Interviewer: The target is RsmD, the 16S rRNA (guanine(966)-N(2))-methyltransferase, from Actinomycetes.
Target sequence: MTRIVAGSAGGRRLEVPPKGTRPTSERVREALFNSLETMLDIEGLRVLDLYGGSGALGFEALSRGAGHATFVESDRRAAQVLKRNATALGFRDVRVEQAKAETLTATTADEPYDVVLADPPYDLSAELLQRVLDGLVAHGWVGPGSVVVVERAVRSGDPEWPAPLEAVRSKRYGDTAVHWAVIDER
Starting binder: EFEPDADDLRDISNNTVSQYERYVRAVAEGASLEEQEDHLRKFLRQLPKMAEVLEQDLRVRRERAAQ

Structure prediction before any mutation:
């Protein structure tokens, strides 16, 4: 059972997609967002959740005060679950893009996001993740002041951040690592 | 359960203090009321979070010193 940790929807449960979806650890999500909130004030920010799943990351951001969340999810049933969760939680500023992350980020963004969250499936290749990260920079999905957070299995190694994204930290939570990069506002 | 590290301490302190400094500057320079209020509200949102992070840091330091 996947639960929102804190904020306006704290304690609320999320519908999870059909079999095969790995729920993000509640403990890892709590630590991730507590650290994220030391780095920035999330109130009103635009969030991109690249591997939506049940929406655990993007809905946590909305619950903590984000002004908008776009969820990217390639699986039709999971995308429908995201829409139902948004409705059930009462979040209005939600967009669900049924697409592969690498396909969407290869297109030009309308405007950059302040926070990009990525918890890809464990079997996603490092090469494919790298293409997604390159696309974020190349096609305007991030800009000055943006923060990108990637959750990966420890054994998958560190992401290679395309300039101007600069790695600022990595933290390990058992077999899961969380990696942060930023684009300097200056 | 949150155990802040040095990065968390630096970030929460810098971001909180910076919003207060921006508020003070906006007042001194006669910026719009909307700009002044924006900085002050950001500071006020961050201040309780800073207090929580520092209390958690103090707890962790006390536990380590007791070992």
């Amino acid at each position: 059972m996947t639960r929102i940790v804190a904020g306006s929807a704290g304690g609320r449960r999320l519908e999870v997609p059909p079999k095969g979806t790995r729920p993000t650890s509640e403990r890892v999500r709590e630590a991730l967002f507590n650290s994220l909130e030391t780095m920035l004030d999330i109130e009103g920010l635009r969030v991109l959740d690249l591997y939506g799943g049940s929406g655990a990351l993007g809905f946590e951001a909305l619950s903590r005060g984000a002004g908008h969340a776009t969820f990217v999810e390639s699986d039709r049933r999971a995308a429908q679950v995201l829409k139902r969760n948004a409705t059930a939680l009462g979040f209005r500023d939600v967009r669900v893009e049924q697409a592969k992350a690498e396909t969407l980020t290869a297109t030009t963004a309308d405007e950059p996001y302040d926070v990009v969250l990525a918890d890809p499936p464990y079997d996603l290749s490092a090469e494919l993740l790298q293409r997604v990260l390159d696309g974020l920079v190349a096609h305007g999905w991030v800009g000055p002041g943006s923060v990108v957070v990637v959750e990966r299995a420890v054994r998958s190694g560190d992401p290679e951040w395309p300039a101007p994204l600069e790695a600022v930290r990595s933290k390990r939570y058992g077999d899961t690592a969380v990696h942060w990069a930023v684009i300097d506002e200056r | 359960e949150f155990e802040p590290d040095a990065d968390d301490l630096r970030d929460i302190s810098n971001n909180t203090v910076s919003q207060y400094e921006r508020y003070v500057r906006a007042v001194a320079e006669g910026a719009s009321l909307e700009e002044q209020e924006d900085h002050l509200r950001k500071f006020l949102r961050q201040l309780p979070k800073m207090a929580e992070v520092l209390e958690q840091d103090l707890r962790v330091r006390r536990e380590r010193a007791a070992q």
The poses and the binding verdicts discussed here are all computed, and no measured affinity backs any of them. First round: Phe2→Trp. What does the binder's Phe2 do beforehand?

Designer: Phe2 sits in the loop ahead of the binder's first helix and packs against the target's Asn34, which lies on a helix. With tryptophan there, the binder is more likely to bind, by the model, so this version becomes the parent sequence. Trp2 reaches the target's Ala31 and Thr38 as well as Asn34. The likely reason is size: a larger aromatic ring covers more of that helix.

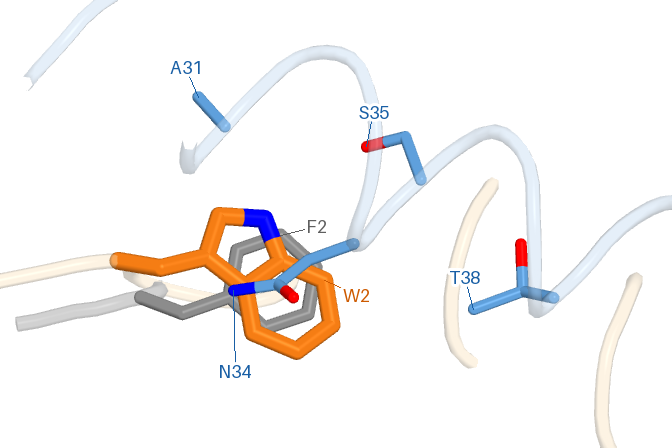
Close-up of Phe2→Trp, with the old side chain in gray, the new one in orange and the target's residues, including Ala31, Asn34 and Thr38, in blue. Here and below, any dashes link polar atoms that lie close in one sampled model; the discussion ignores those that don't recur across predictions.

Interviewer: Next, Asn15→Trp, in the binder's first helix. What is at stake there?

Designer: The Asn15 side chain hydrogen-bonds to the backbone of the target's Thr38 and Met39, and it also packs on Met39. The tryptophan version underperforms the parent sequence in silico, so Asn15 stays. Trp15 leans on the target's Leu40 and Asp41 instead. Elsewhere, the binder's Gln46 gains a hydrogen bond to the backbone of Glu37, but that doesn't appear to make up for the loss. My inference is that a small polar side chain serves this spot better than a bulky aromatic one.

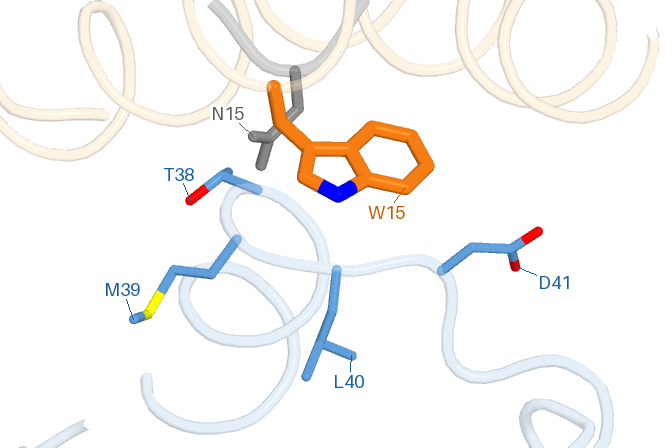
Close-up of Asn15→Trp beside the target's Thr38, Met39, Leu40 and Asp41.

Interviewer: Gln46 is itself the subject of the following round, Gln46→Arg. Does it contribute much as glutamine?

Designer: Very little. It lies on the binder's second helix, only just within reach of the target's Glu37, Leu40 and Asp41. The arginine version ranks higher and is the new parent sequence. Arg46 is modelled making side-chain hydrogen bonds to the backbone of Glu37, Thr38 and Leu40 while packing on Asp41. A long, positively charged side chain plausibly suits a patch that includes acidic residues.

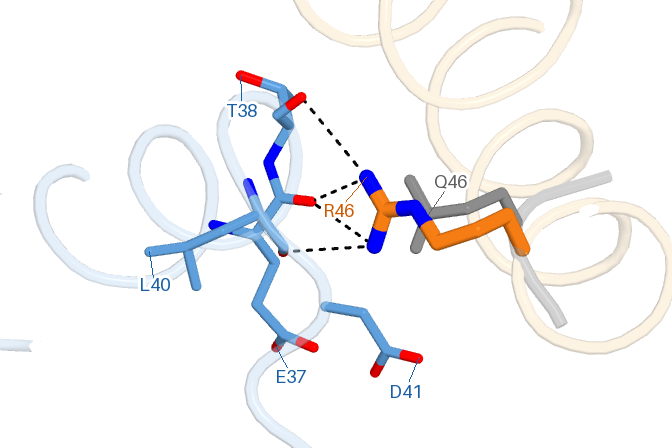
Close-up of Gln46→Arg beside the target's Glu37, Thr38, Leu40 and Asp41.

Interviewer: Now two replacements at once: Arg45→His + Arg46→His. What do the two arginines hold on to?

Designer: Arg45 forms a salt bridge with the target's Asp41. Its neighbor Arg46 makes the backbone hydrogen bonds just described and packs on the same aspartate. Together, the two histidines are predicted to be severely damaging, and the parent sequence is kept. The model no longer settles on a placement for the binder, so there are no new contacts to read. Histidine is shorter and mostly uncharged at neutral pH, which probably weakens the pull on Asp41, but this round can't say which position matters more.

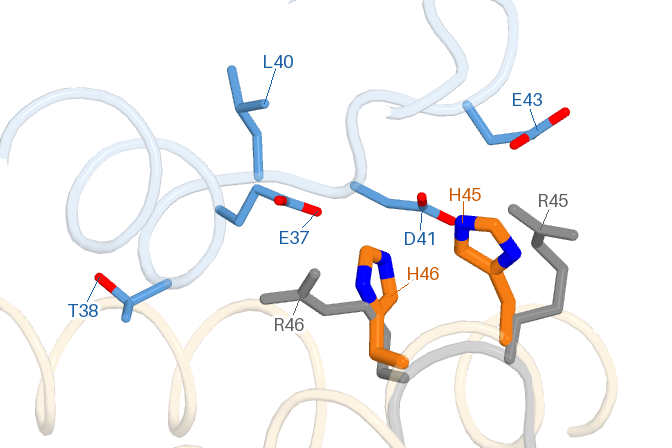
Close-up of Arg45→His + Arg46→His, with the variant laid onto the earlier design's pose near the target's Glu37, Asp41 and Glu43.

Interviewer: Back to the first helix, with Asp11→Met. That removes a charge. What was the charge doing?

Designer: Asp11 forms a salt bridge with the target's Arg169, on a strand, and packs on Thr38 and Met39. The replacement is predicted to be tolerated: the ranking hardly moves, and the parent sequence stays as it is. Met11 keeps the packing on Thr38 and Met39 but loses the salt bridge. The binder's Asp5 picks up Arg169 and packs on Lys171, while Asp8 drops its own salt bridge to Lys171 and Arg46 its packing on Asp41. Perhaps the retained packing and Asp5's new salt bridge offset what is lost.

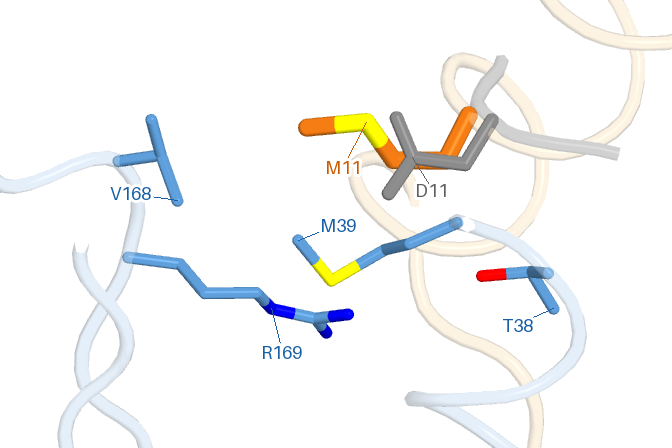
Close-up of Asp11→Met beside the target's Thr38, Met39 and Arg169.

Interviewer: Then Arg46→Met, which alters a residue that arrived only recently. What would it give up?

Designer: It would give up the side-chain hydrogen bonds to the backbone of the target's Glu37, Thr38 and Leu40, though not necessarily the packing on Asp41. By the model, the methionine version outperforms its parent, and it takes over as the parent sequence. Met46 still packs on Asp41. Around it, the binder's Arg22 gains a salt bridge with the target's Glu185, and Arg45 now packs on Asp41. Against that, Trp2 loses Thr38, Asp7 loses Arg169 and Asp11 loses Met39. The contacts alone don't explain the gain; they show only that those hydrogen bonds can be spared here.

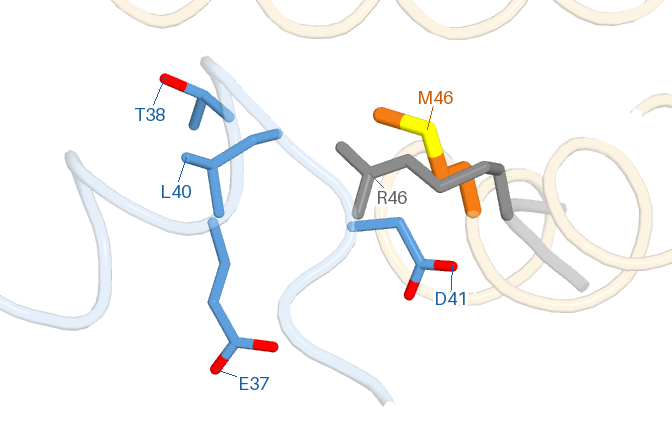
Close-up of Arg46→Met beside the target's Glu37, Thr38, Leu40 and Asp41.

Interviewer: Lys49→Arg keeps the positive charge. Where does Lys49 sit?

Designer: It is on the second helix, packed against the target's Glu37 and joined to it by a salt bridge. Arginine makes a poorer predicted binder, so lysine remains. Arg49 still packs on Glu37, but the salt bridge is no longer seen, and the side chain hydrogen-bonds to the backbone of Asn34 instead. Trp2 and Asp11 regain some packing, on Thr38 and Met39 respectively, while Ile12 loses its backbone hydrogen bond to Thr38 and Arg22 its salt bridge to Glu185. Like charge doesn't guarantee like contacts, and the lost salt bridges may be what costs it.

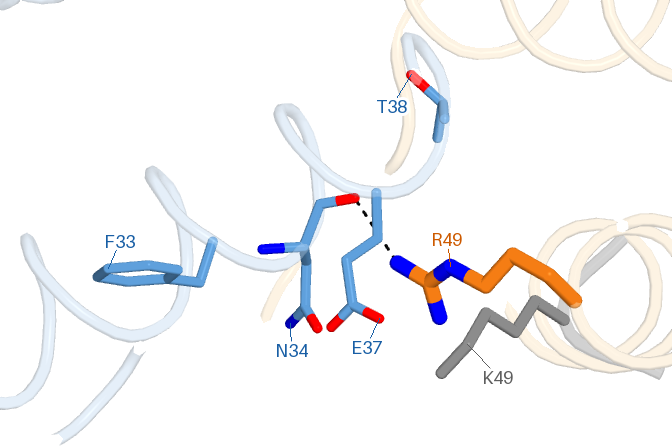
Close-up of Lys49→Arg beside the target's Asn34, Glu37 and Thr38.

Interviewer: The next replacement is Asp5→Trp, in the loop before the first helix. Trp2 is already nearby in sequence. What does Asp5 touch?

Designer: It makes a salt bridge with the target's Lys171, on a strand. Replacing it is predicted to be badly damaging, and the parent sequence is unchanged. No dependable placement emerges for the tryptophan version, so its contacts can't be described. A likely factor is the loss of a negative charge facing a basic residue, which an uncharged aromatic ring can't replace.

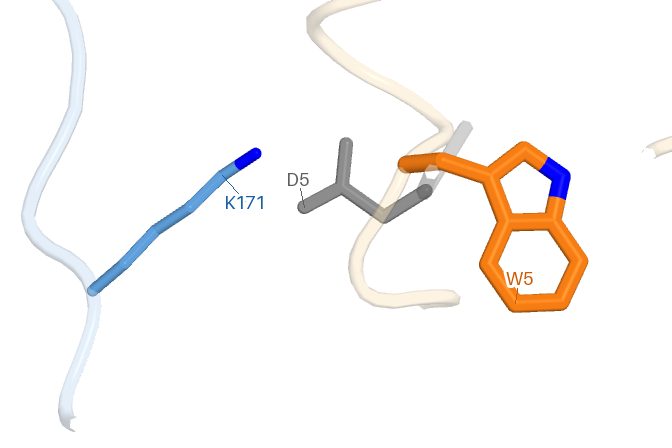
Close-up of Asp5→Trp beside the target's Lys171.

Interviewer: Another pair: Asp7→Trp + Met46→His. What are these two residues doing in the parent sequence?

Designer: Asp7, on the first helix, comes only marginally near the target's Arg169. Met46, on the second, packs on Asp41. The double replacement ranks far lower, and neither half is carried forward. Once again the model finds no placement it can stand behind. Losing an acid near Arg169 and a flexible nonpolar side chain near Asp41 could both contribute, but the round doesn't separate them.

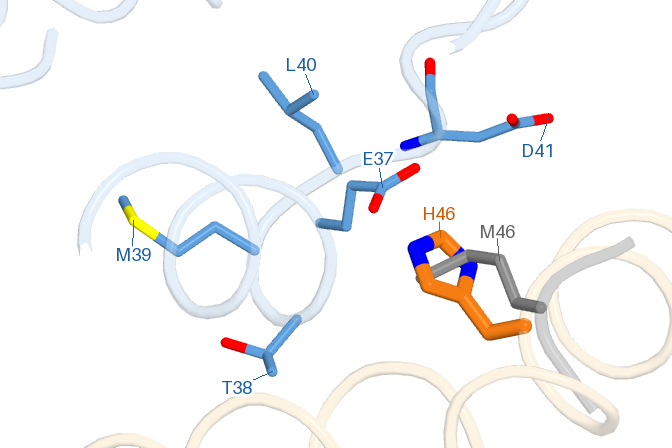
Close-up of Met46→His, near the target's Glu37, Met39, Leu40 and Asp41.

Interviewer: One more pair, both on the second helix: Lys42→Arg + Ala51→Gly. Do both residues meet the target?

Designer: Only Lys42 does, by packing on the target's Asp41; Ala51 has no steady contact. The pair is a better predicted binder and becomes the parent sequence. Arg42 packs on Asp41, forms a salt bridge with it, and hydrogen-bonds through its side chain to the backbone of Asp41 and Glu43. Gly51 still touches nothing. There are losses too: Ile12's backbone hydrogen bond to Thr38, and Lys49's packing on Glu37. Arginine's added contacts with the acidic loop are the plausible source of the gain, though the two replacements were never tried apart.

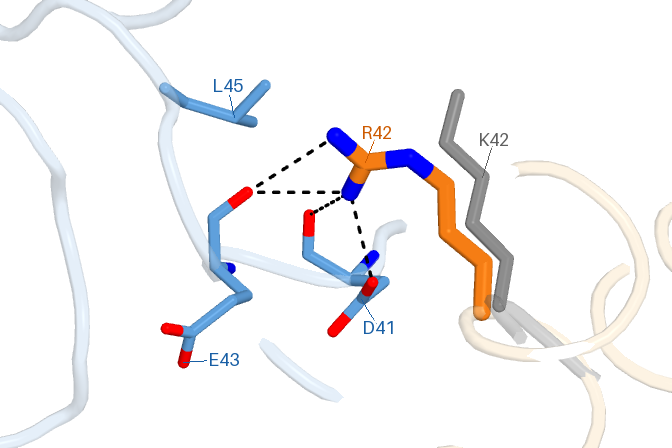
Close-up of Lys42→Arg beside the target's Asp41, Glu43 and Leu45.

Interviewer: Asp7→Glu now, on its own. The charge stays and the side chain grows. What does Asp7 contribute at this point?

Designer: Its backbone, rather than its side chain, hydrogen-bonds to the target's Arg169. The glutamate version ranks level with its parent, so Asp7 is retained. Glu7 packs on Arg169 and forms a salt bridge with it, in place of that backbone hydrogen bond. One contact with the same arginine seems to stand in for another.

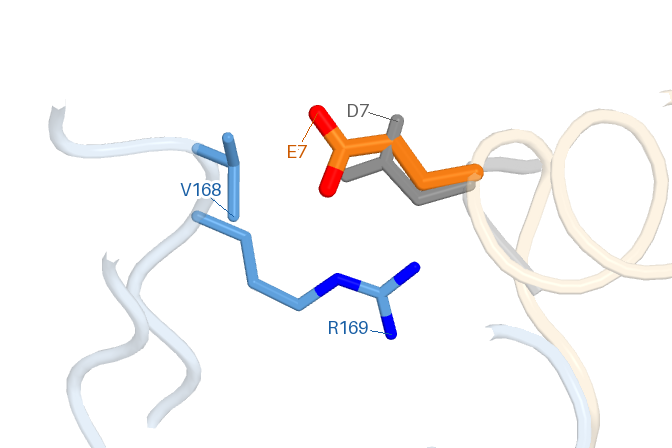
Close-up of Asp7→Glu beside the target's Val168 and Arg169.

Interviewer: Arg45→Tyr tests one of the two arginines on its own. What does Arg45 hold in the current parent sequence?

Designer: It packs on the target's Asp41 and Glu43 and keeps its salt bridge with Asp41. With tyrosine, the design is much less likely to bind, by the model, and Arg45 stays. Tyr45 does hydrogen-bond to Asp41 and pack on it, but the salt bridge and the packing on Glu43 are gone. Arg42 also loses its packing on Asp41 and its hydrogen bond to that residue's backbone, and Arg22 loses Glu185. Asp7 and Asp11 each gain some packing. A neutral side chain probably can't match a positive one beside these two acids.

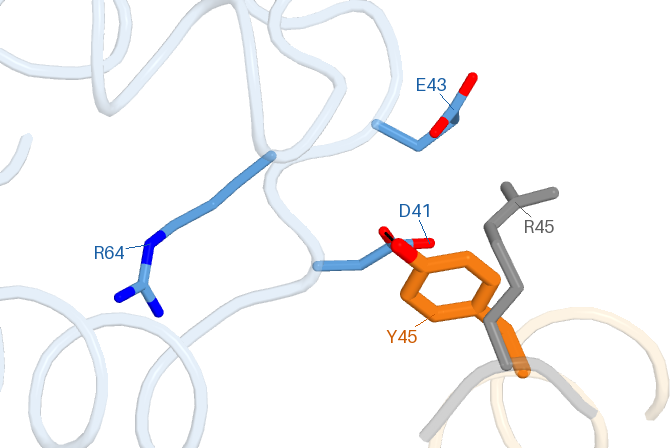
Close-up of Arg45→Tyr beside the target's Asp41 and Glu43.

Interviewer: Asp11 comes up again, this time as Asp11→Asn. What does the aspartate do now?

Designer: It packs on the target's Thr38 and holds a salt bridge with Arg169. Asparagine is predicted to be advantageous, and this version is the new parent sequence. Asn11 packs on both Thr38 and Met39. The salt bridge to Arg169 passes to Asp5, Asp8 adds packing on Ser35, and Ile12 recovers its backbone hydrogen bond to Thr38, while Asp7 loses its own to Arg169. As with methionine earlier, the charge at position 11 looks dispensable when Asp5 can cover Arg169. Why asparagine goes further than that isn't clear from the contacts.

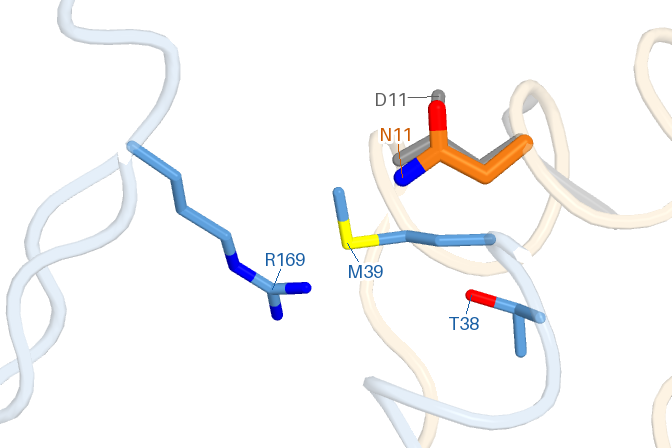
Close-up of Asp11→Asn beside the target's Thr38, Met39 and Arg169.

Interviewer: Trp2→Asn revisits the very first position. What does the tryptophan touch now?

Designer: It packs on the target's Ala31 and Asn34. Asparagine in its place ranks far lower, and Trp2 stays. Asn2 hydrogen-bonds to the target's Glu30 and packs on Glu30 and Ala31, but contact with Asn34 is lost. Asp8 gains packing on Thr38, which doesn't rescue the ranking. A small polar side chain most likely gives up too much of the aromatic ring's surface.

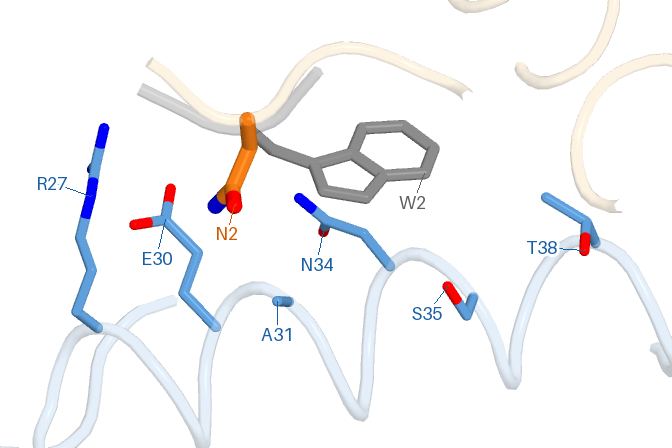
Close-up of Trp2→Asn beside the target's Glu30, Ala31 and Asn34.

Interviewer: Asp7→Glu again, now in the parent sequence that carries Asn11. Is Asp7 doing anything different?

Designer: It has only a marginal contact with the target's Arg169, since its backbone hydrogen bond is gone. The verdict is neutral: no real change in predicted binding, and Asp7 stays. Glu7 packs on Arg169, while Asp8 loses its packing on Ser35. Both side chains carry the same negative charge, which fits a position that accepts either.

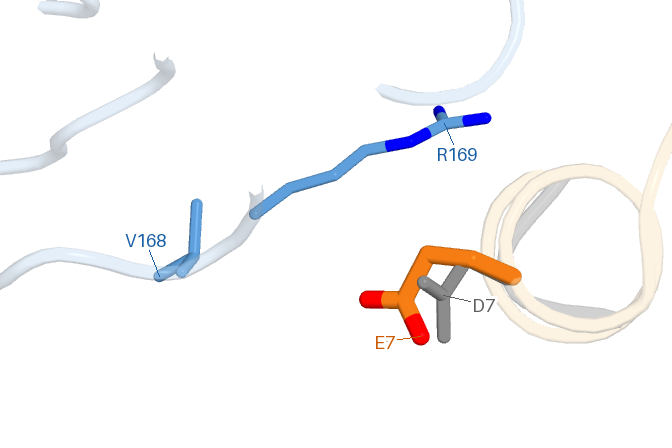
Close-up of Asp7→Glu in the parent sequence carrying Asn11, beside the target's Val168 and Arg169.

Interviewer: Glu1→Ala, at the very start of the chain. Does Glu1 matter to the interface?

Designer: It only grazes the target's Arg27. The alanine version performs on a par with its parent in silico, and Glu1 is kept. Ala1 has no steady contact with the target. With so little contact to lose, a flat result is what one would expect.

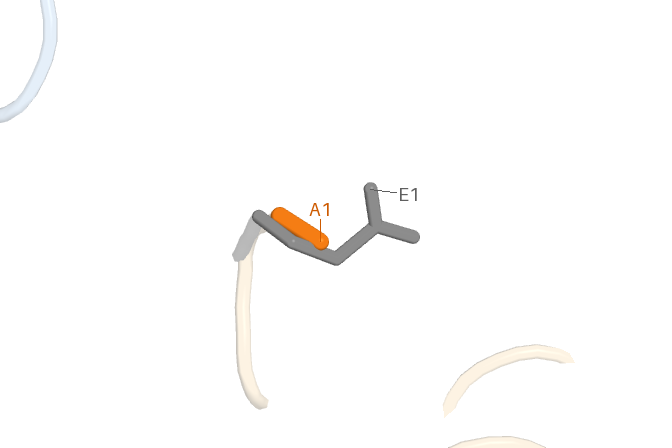
Close-up of Glu1→Ala, where no target residue is close enough to be drawn.

Interviewer: And Arg42→Met? Methionine is already present at position 46. What would position 42 lose?

Designer: Arg42 packs on the target's Asp41, forms a salt bridge with it, and hydrogen-bonds to the backbone of Asp41 and Glu43. The replacement is predicted to be highly damaging, so Arg42 remains. Met42 makes no steady contact with the target. Ile12's backbone hydrogen bond to Thr38, Asn15's packing on Met39 and Arg22's salt bridge to Glu185 disappear as well. An uncharged side chain can't form the salt bridge to Asp41, which is probably a large part of the cost.

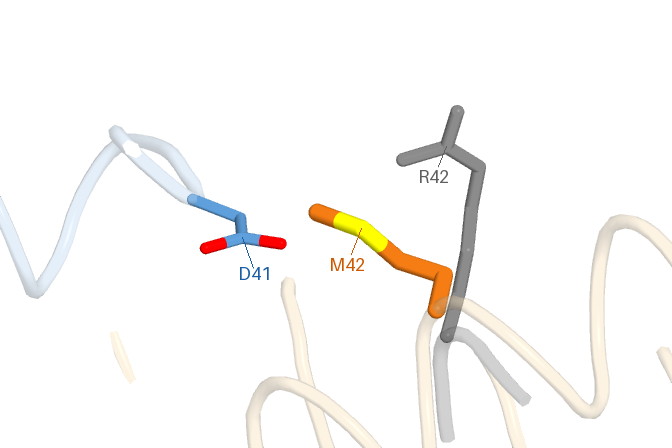
Close-up of Arg42→Met beside the target's Asp41, with the old binder laid onto the new pose.

Interviewer: That is the last round. Which sequence stands as the overall best?

Designer: The one that came out of Asp11→Asn. Relative to the start it carries Phe2→Trp, Asp11→Asn, Lys42→Arg, Gln46→Met and Ala51→Gly, and it ranks far above the starting design in the predictions.
Best design: EWEPDADDLRNISNNTVSQYERYVRAVAEGASLEEQEDHLRRFLRMLPKMGEVLEQDLRVRRERAAQ

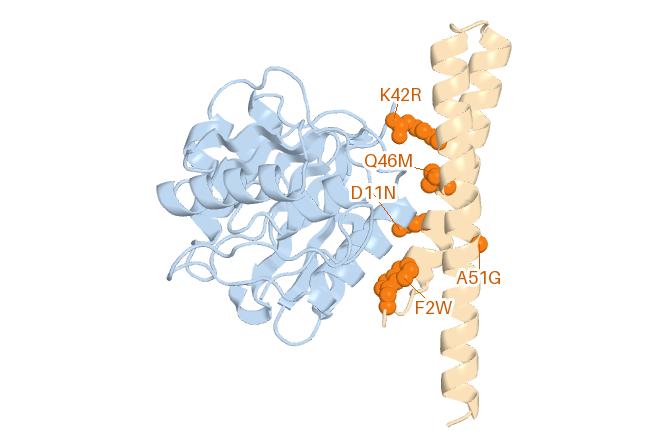
The whole final complex, with the target in pale blue, the binder in pale orange and the side chains that differ from the start as orange spheres.

Interviewer: So what does this target want from a binder?

Designer: The predictions favor matching three regions. Against the target's helix, around Ala31 and Asn34, position 2 wants a broad aromatic: tryptophan ranks above phenylalanine, and asparagine fares badly. Close by, at Thr38 and Met39, asparagine suits positions 11 and 15. Methionine at 11 is merely neutral in an earlier parent sequence, and tryptophan at 15 is unfavorable.

Facing the basic Arg169 and Lys171, the binder needs acids. Asp5 should stay acidic, since tryptophan there is heavily penalized. Position 7 accepts aspartate or glutamate. Asp8 also contacts this region, though no round tests it.

Opposite the acidic Asp41 and Glu43, the predictions favor arginine at 42 and 45, with methionine at 42 and tyrosine at 45 both costly. Position 46, beside them, prefers methionine to arginine and arginine to glutamine. Histidine was tried there only in combination, so its own effect is unknown. At 49, facing Glu37, lysine is preferred to arginine.

What to avoid, then, is removing charge at positions 5, 42 or 45, shrinking the aromatic at 2, or forcing bulk into 15. Charge isn't sacred everywhere, as position 11 shows. The glycine at 51 can't be judged, because it arrived together with Arg42. All of this describes what the model prefers; whether any of these designs binds remains unknown.